Scientist: How does a small protein grip a surface of aromatic and aliphatic side chains, interrupted by exposed backbone and bordered by arginines? That is the problem posed by this VRR-NUC domain-containing protein from Micromonosporaceae.

The target sequence is: MTPRQRNSGMTEAMLQSSILELARHHRLLAFHVYDSRRSAGIGFPDLCIAGPGGVIFAELKNDVLQPTPEQMTWLGTLEAGGAEVYLWRPTQWLDDTIATALARIAKPRAEVSGDAHHG

The starting minibinder, our first parent, is: SSKPKEFVEGFRELLRYLLEMKPLVFFIDDDDDDDDDDDDEEEEAEELMEKIKEAVATIAANLAEMEEE

In silico complex, binder last:
Amino acid sequence: MTPRQRNSGMTEAMLQSSILELARHHRLLAFHVYDSRRSAGIGFPDLCIAGPGGVIFAELKNDVLQPTPEQMTWLGTLEAGGAEVYLWRPTQWLDDTIATALARIAKPRAEVSGDAHHG
Amino acid sequence: SSKPKEFVEGFRELLRYLLEMKPLVFFIDDDDDDDDDDDDEEEEAEELMEKIKEAVATIAANLAEMEEE
């Protein structure tokens, strides 16, 4: 593993391709939601990834760019609704944060009764 | 107080788009890249699509409960 440097030129598209290839190995379903011809949800996360253990919505960025206000609103609203959301950057690819998350949802989750926040 | 009701409705519309699109990534090995006969791969994709629909429905229900007084 030789992550030469953070500005090695890893683009958002390269990050996406790496994630999608790993999702394929885990037999996950993945959608790329971002499409310039479809603007129904400005700021909606780039990827929706589903497995037996859950569904992840992920916004992808290079290590420099910040999320837009619209992106922050979507991530926060999805999280408030109970979704598992992430902002993923090349750093999270290189340190295996993303791989750990994909491997986790590739397996069924044990249910925890204390996880419900409705009374 | 804020009511994210418009976000819930927008989210439901995005789900409709997702359900109309074919997945980009699937159980793709280099064994069977063309299996349009009676393989089980379409059933597995439908099961995962159901998990997405369930997750979206759960998110929408939770957000709607937060809008209740």

Colleague: It lays two helices and a connecting loop across that surface. All structures and binding outcomes here are predictions, with no measured affinities behind them.

Scientist: What happens with Ile28→Val and Ile59→Asn in the binder?

Colleague: Predicted binding is weaker, and the mutant has no reliable pose. Ile28 only grazes target Arg24, whereas Ile59, on the second helix, sits against target Phe57, Leu78, Gly81 and Ala83. A polar amide plausibly suits that greasy patch poorly, though the replacements aren't separated.

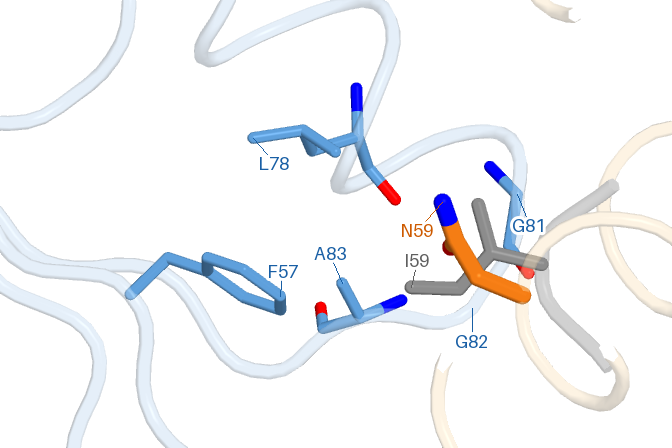
Ile59→Asn overlaid on the parent's pose near target Phe57, Leu78 and Ala83, with the old side chain gray, the new one orange and target residues blue. The close-ups each come from a single predicted structure, whose polar contacts are dashed; the text goes by what most predictions agree on, which may be fewer bonds.

Scientist: And Leu24→Gln with Leu63→Met?

Colleague: The pair is expected to hurt, leaving the pose uncertain. In the parent, loop residue Leu24 touches target His32 and makes a backbone hydrogen bond with Ala30, while Leu63 covers target Thr77, Ala80 and Gly81. Either replacement could be responsible.

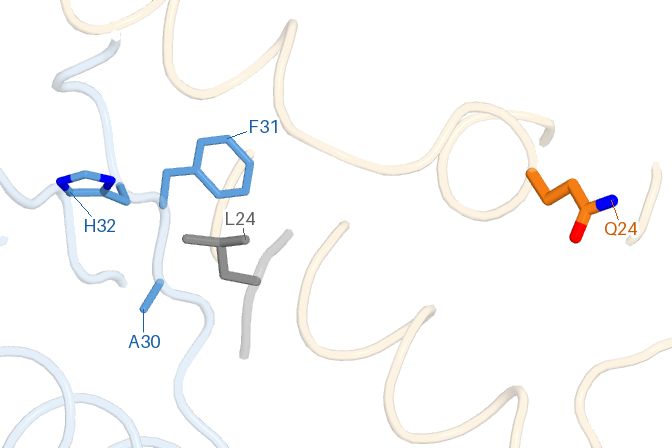
Leu24→Gln overlaid on the parent's pose beside target Ala30, Phe31 and His32.

Scientist: What about Leu63→Tyr alone?

Colleague: Predicted affinity falls, with no dependable pose. Leucine lies against small residues on a target helix, and I infer that a bulky phenol fits poorly there.

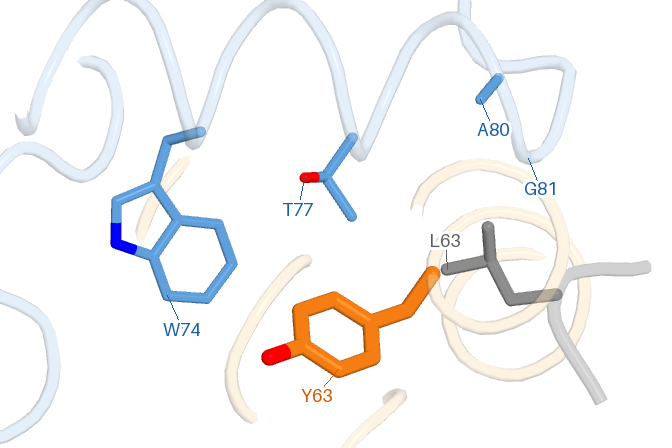
Leu63→Tyr overlaid on the parent's pose near target Thr77, Ala80 and Gly81.

Scientist: Suppose we combine Phe27→Tyr, Ala45→Trp and Asn62→Phe.

Colleague: That is computed to be unfavorable, and the binder's placement becomes uncertain. Phe27 and Ala45 only skim target Arg27 and Leu29, respectively. Asn62 hydrogen-bonds to the backbone of target Gly81, which a phenylalanine side chain cannot do, but added bulk elsewhere may also matter.

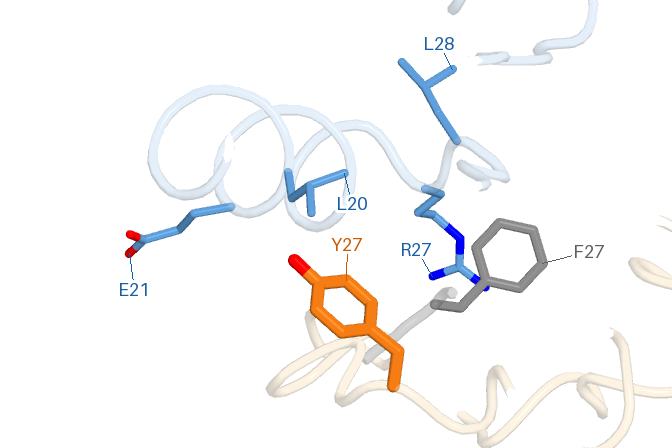
Phe27→Tyr overlaid on the parent's pose near target Arg27 and Leu28.

Scientist: How does Ile59→Ser fare?

Colleague: It is predicted to be damaging, again without a trustworthy pose. This isolates position 59: a small hydroxyl side chain probably cannot replace isoleucine's nonpolar contact with target Phe57 and Leu78.

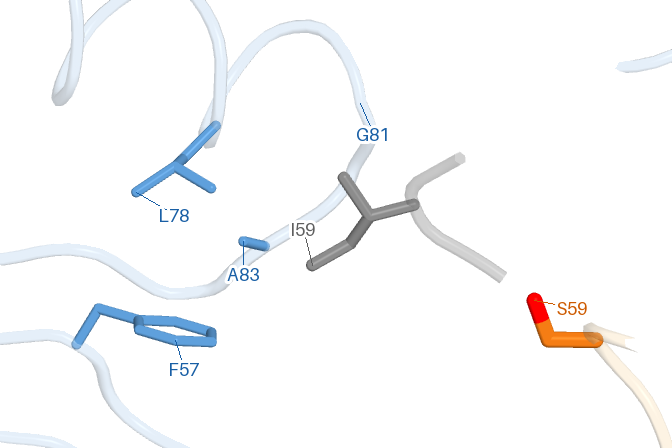
Ile59→Ser overlaid on the parent's pose near target Phe57, Leu78, Gly81 and Ala83.

Scientist: And Phe7→Trp, Leu14→Ile and Ile59→Val?

Colleague: They are predicted to be tolerated, with little change, so the parent stays. On the first helix, Trp7 keeps target Thr77 but loses Thr73, and Ile14 gives up target Ala40. Val59 retains target Leu78, Gly81 and Ala83, while binder Val56 picks up Phe57, perhaps compensating for the shorter side chain.

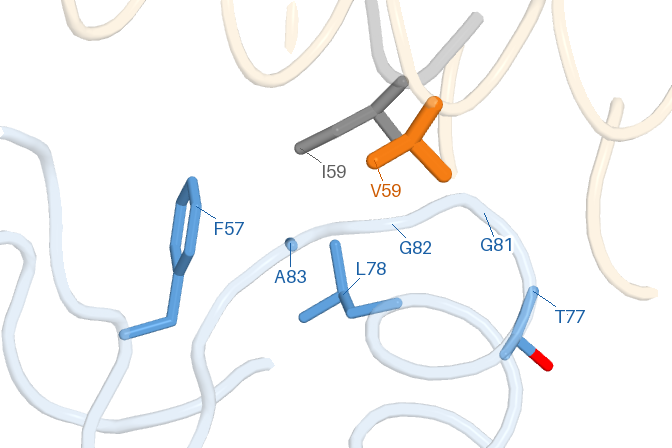
Ile59→Val beside target Phe57, Leu78, Gly81 and Ala83.

Scientist: What about Leu14→Ile with Glu67→Ala?

Colleague: Predicted binding is stronger, and this becomes the parent. Ile14 holds target Gly41, Phe44 and Trp74 but drops Ala40, and binder Val25 loses its backbone hydrogen bond to target Ala30. Position 67 makes no lasting contact either way, so the contacts don't explain the gain.

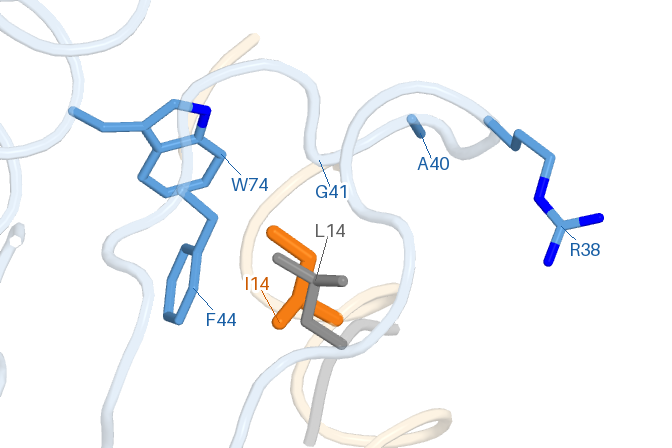
Leu14→Ile near target Ala40, Gly41, Phe44 and Trp74.

Scientist: Now Ile28→Tyr, Glu44→Trp and Ile59→Ser?

Colleague: Predicted affinity falls sharply, and no pose is convincing. Ile28 has little contact to lose, but tryptophan cannot keep Glu44's salt bridge to target Arg27. Ser59 is already computed to be unfavorable alone, so the others' share is unclear.

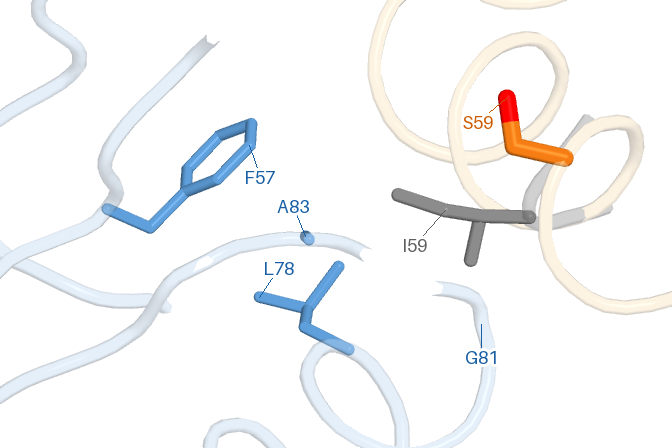
Ile59→Ser with target Phe57, Leu78, Gly81 and Ala83.

Scientist: What do Phe7→Lys, Leu18→Met and Ile28→Glu do?

Colleague: Predicted binding is about the same, and none is carried forward. Lys7 still touches target Thr73 and Thr77, and Met18 trades target Phe31 for Val33 and Cys48. Glu28 gains a salt bridge and a hydrogen bond with target Arg24, showing that extra contacts need not bring a net benefit.

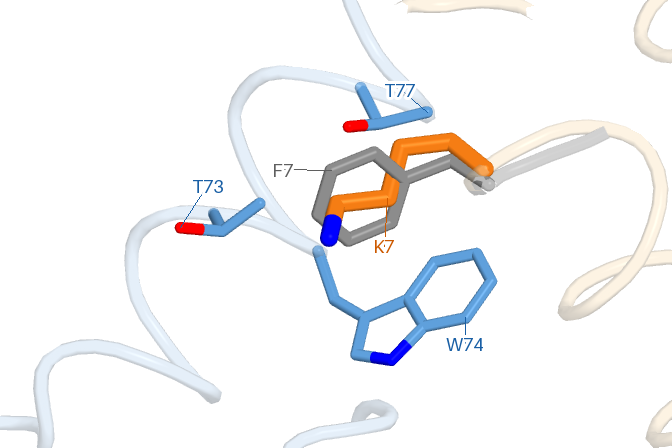
Phe7→Lys beside target Thr73, Trp74 and Thr77.

Scientist: And Pro4→Tyr, Tyr17→Asp and Leu18→Met?

Colleague: This set is predicted to be advantageous and makes the new parent. Tyr4 reaches target Thr77, where proline has no steady contact. Position 17 goes from brushing target Tyr34 to a salt bridge with Arg38, and flexible Met18 keeps target Phe31 while adding Val33 and Cys48. Any of these may contribute.

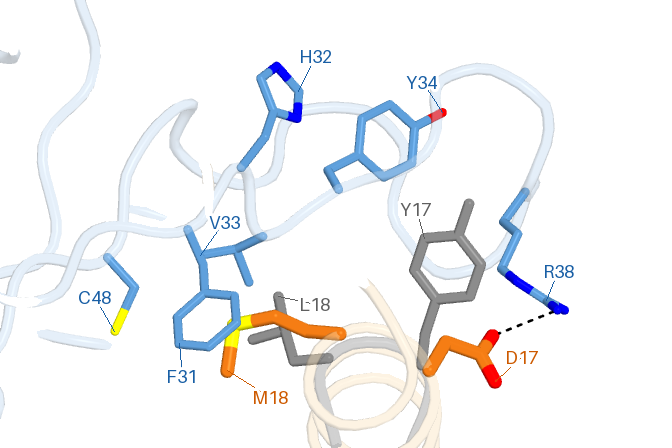
Leu18→Met and Tyr17→Asp near target Phe31, Val33, Arg38 and Cys48.

Scientist: How about Val25→Thr, Ile52→Asn and Leu63→Tyr?

Colleague: They are expected to hurt badly, with no reliable pose. Val25 makes only glancing contact in this parent, but Ile52 nestles among target Phe31, Cys48, Ala50 and Val55, where an amide would probably lack hydrogen-bond partners. Tyr63 is also predicted to be damaging alone.

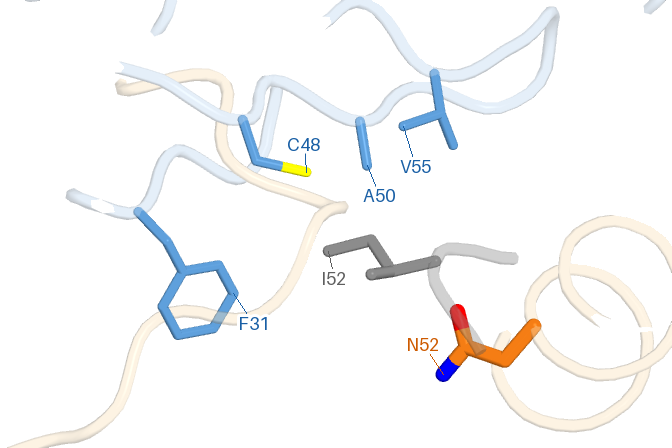
Ile52→Asn overlaid on the parent's pose among target Phe31, Cys48, Ala50 and Val55.

Scientist: What follows from Leu15→Tyr, Phe27→Tyr and Ile59→Leu?

Colleague: Predicted binding is much weaker. Position 15 still has no steady contact, the ring at 27 shifts from target Arg27 to Arg24, and Leu59 adds target Phe57 and Leu78. However, binder Leu24 loses its backbone bond to Ala30, Pro23 leaves Phe31, and Ile52 leaves Val55. The interface may be shifting, though no single replacement can be blamed.

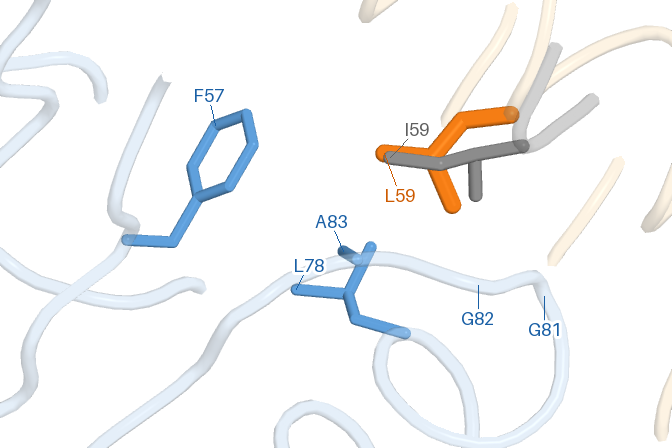
Ile59→Leu beside target Phe57, Leu78, Gly81 and Ala83.

Scientist: And Phe7→Lys, Lys22→Ala and Phe27→Ala?

Colleague: That is computed to be strongly unfavorable, and the pose is uncertain. In the parent, Phe7 touches target Thr73, Trp74 and Thr77, Lys22 grazes Phe31, and Phe27 leans on Arg27. Since Lys7 appears in an earlier tolerated mutant, I suspect the trimmed loop side chains.

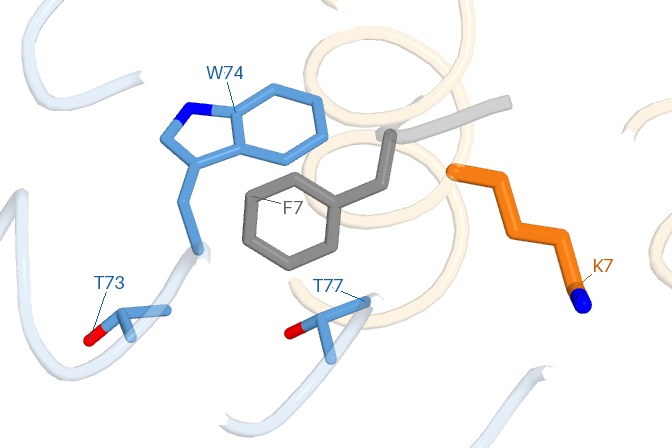
Phe7→Lys overlaid on the parent's pose near target Thr73, Trp74 and Thr77.

Scientist: What about Phe7→Lys with Gly10→Glu and Asp31→Glu?

Colleague: Predicted affinity rises, and all three pass into the parent. Lys7 keeps target Trp74 and Thr77, while position 10 goes from skimming target Ala40 to resting against Trp74. Glutamate may also steady the helix better than glycine. Position 31 stays without lasting contact, and the credit can't be divided.

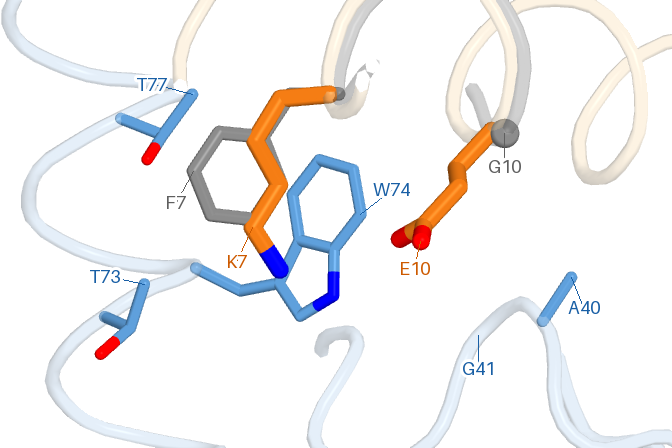
Phe7→Lys and Gly10→Glu near target Thr73, Trp74 and Thr77.

Scientist: And Val25→Thr by itself?

Colleague: It is expected to help, and is kept. In this parent, valine touches target Leu20, Ala23, Arg24 and Ala30, with a backbone bond to Ala30. Threonine keeps Arg24 and hydrogen-bonds to the backbone of target Leu28 and Ala30. Binder Phe26 gains target Arg27 and Leu28 as Phe27 releases Arg27. A similarly shaped side chain with a hydroxyl seems to suit exposed backbone, so the earlier Thr25 mutant probably suffers from its other replacements.

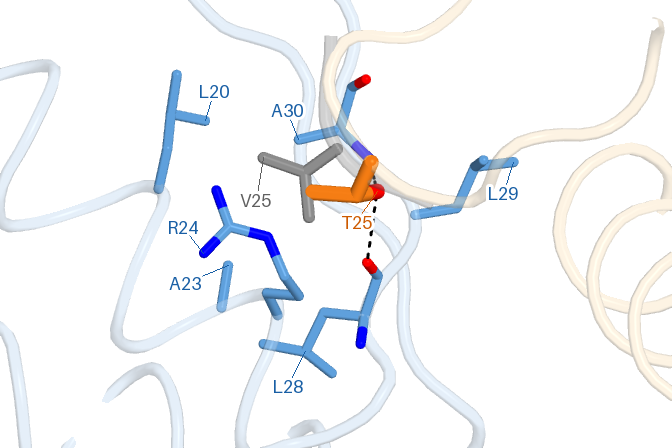
Val25→Thr beside target Arg24, Leu28 and Ala30.

Scientist: What about Tyr4→Ser and Met49→Val?

Colleague: Both together are predicted to be tolerated, without a gain, so the parent stands. Tyr4 has no steady contact by now, nor does serine, and Val49 only brushes target Leu29, which methionine rests against. Both positions look peripheral.

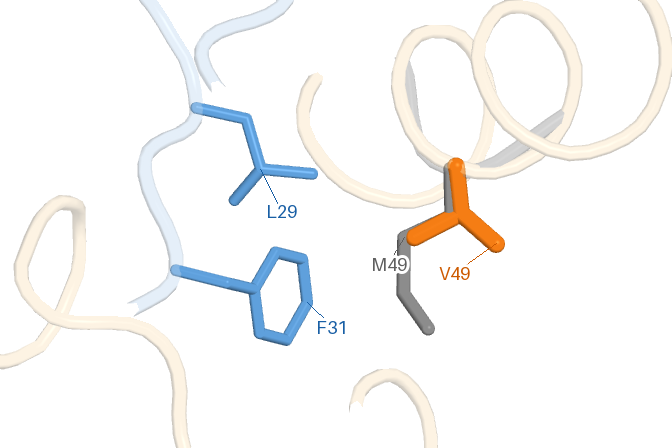
Met49→Val near target Leu29 and Phe31.

Scientist: Which design comes out best?

Colleague: The Thr25 parent, which also carries Tyr4, Lys7, Glu10, Ile14, Asp17, Met18, Glu31 and Ala67. Its predicted binding is far stronger than the starting design's, and its interface is modelled with confidence.

Its sequence is: SSKYKEKVEEFREILRDMLEMKPLTFFIDDEDDDDDDDDDEEEEAEELMEKIKEAVATIAANLAEMAEE

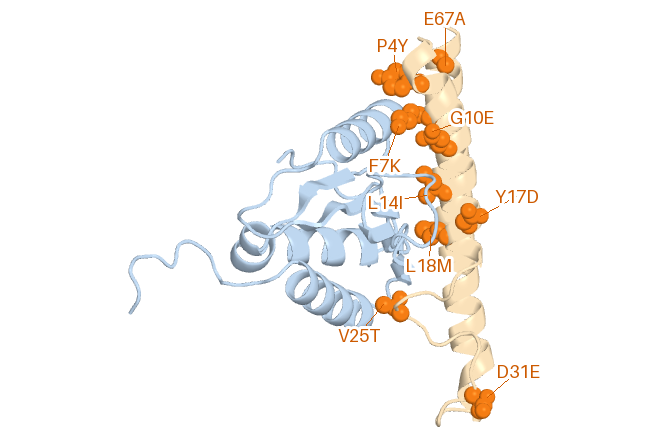
The final complex, with the target pale blue, the binder pale orange and side chains that differ from the start as orange spheres.

Scientist: So what does this target want?

Colleague: The predictions favor a nonpolar core. Binder Phe11 and Ile14 cover target Phe44 and Trp74, Met18 and Ile52 meet Phe31 and Cys48, and Leu48 lies against Leu28 and Leu29. Position 59 suits isoleucine, or perhaps valine, and 63 suits leucine. Position 7 can take lysine.

Around that core, they favor polar groups with partners: Asp17 and Glu44 opposite target Arg38 and Arg27, and hydrogen bonds to target backbone from Leu24's main chain, Thr25 and Asn62.

They disfavor serine at 59 and tyrosine at 63 most clearly. On the weaker evidence of combined replacements, they also argue against asparagine at 52 or 59, and against giving up Phe27, Glu44 or Asn62.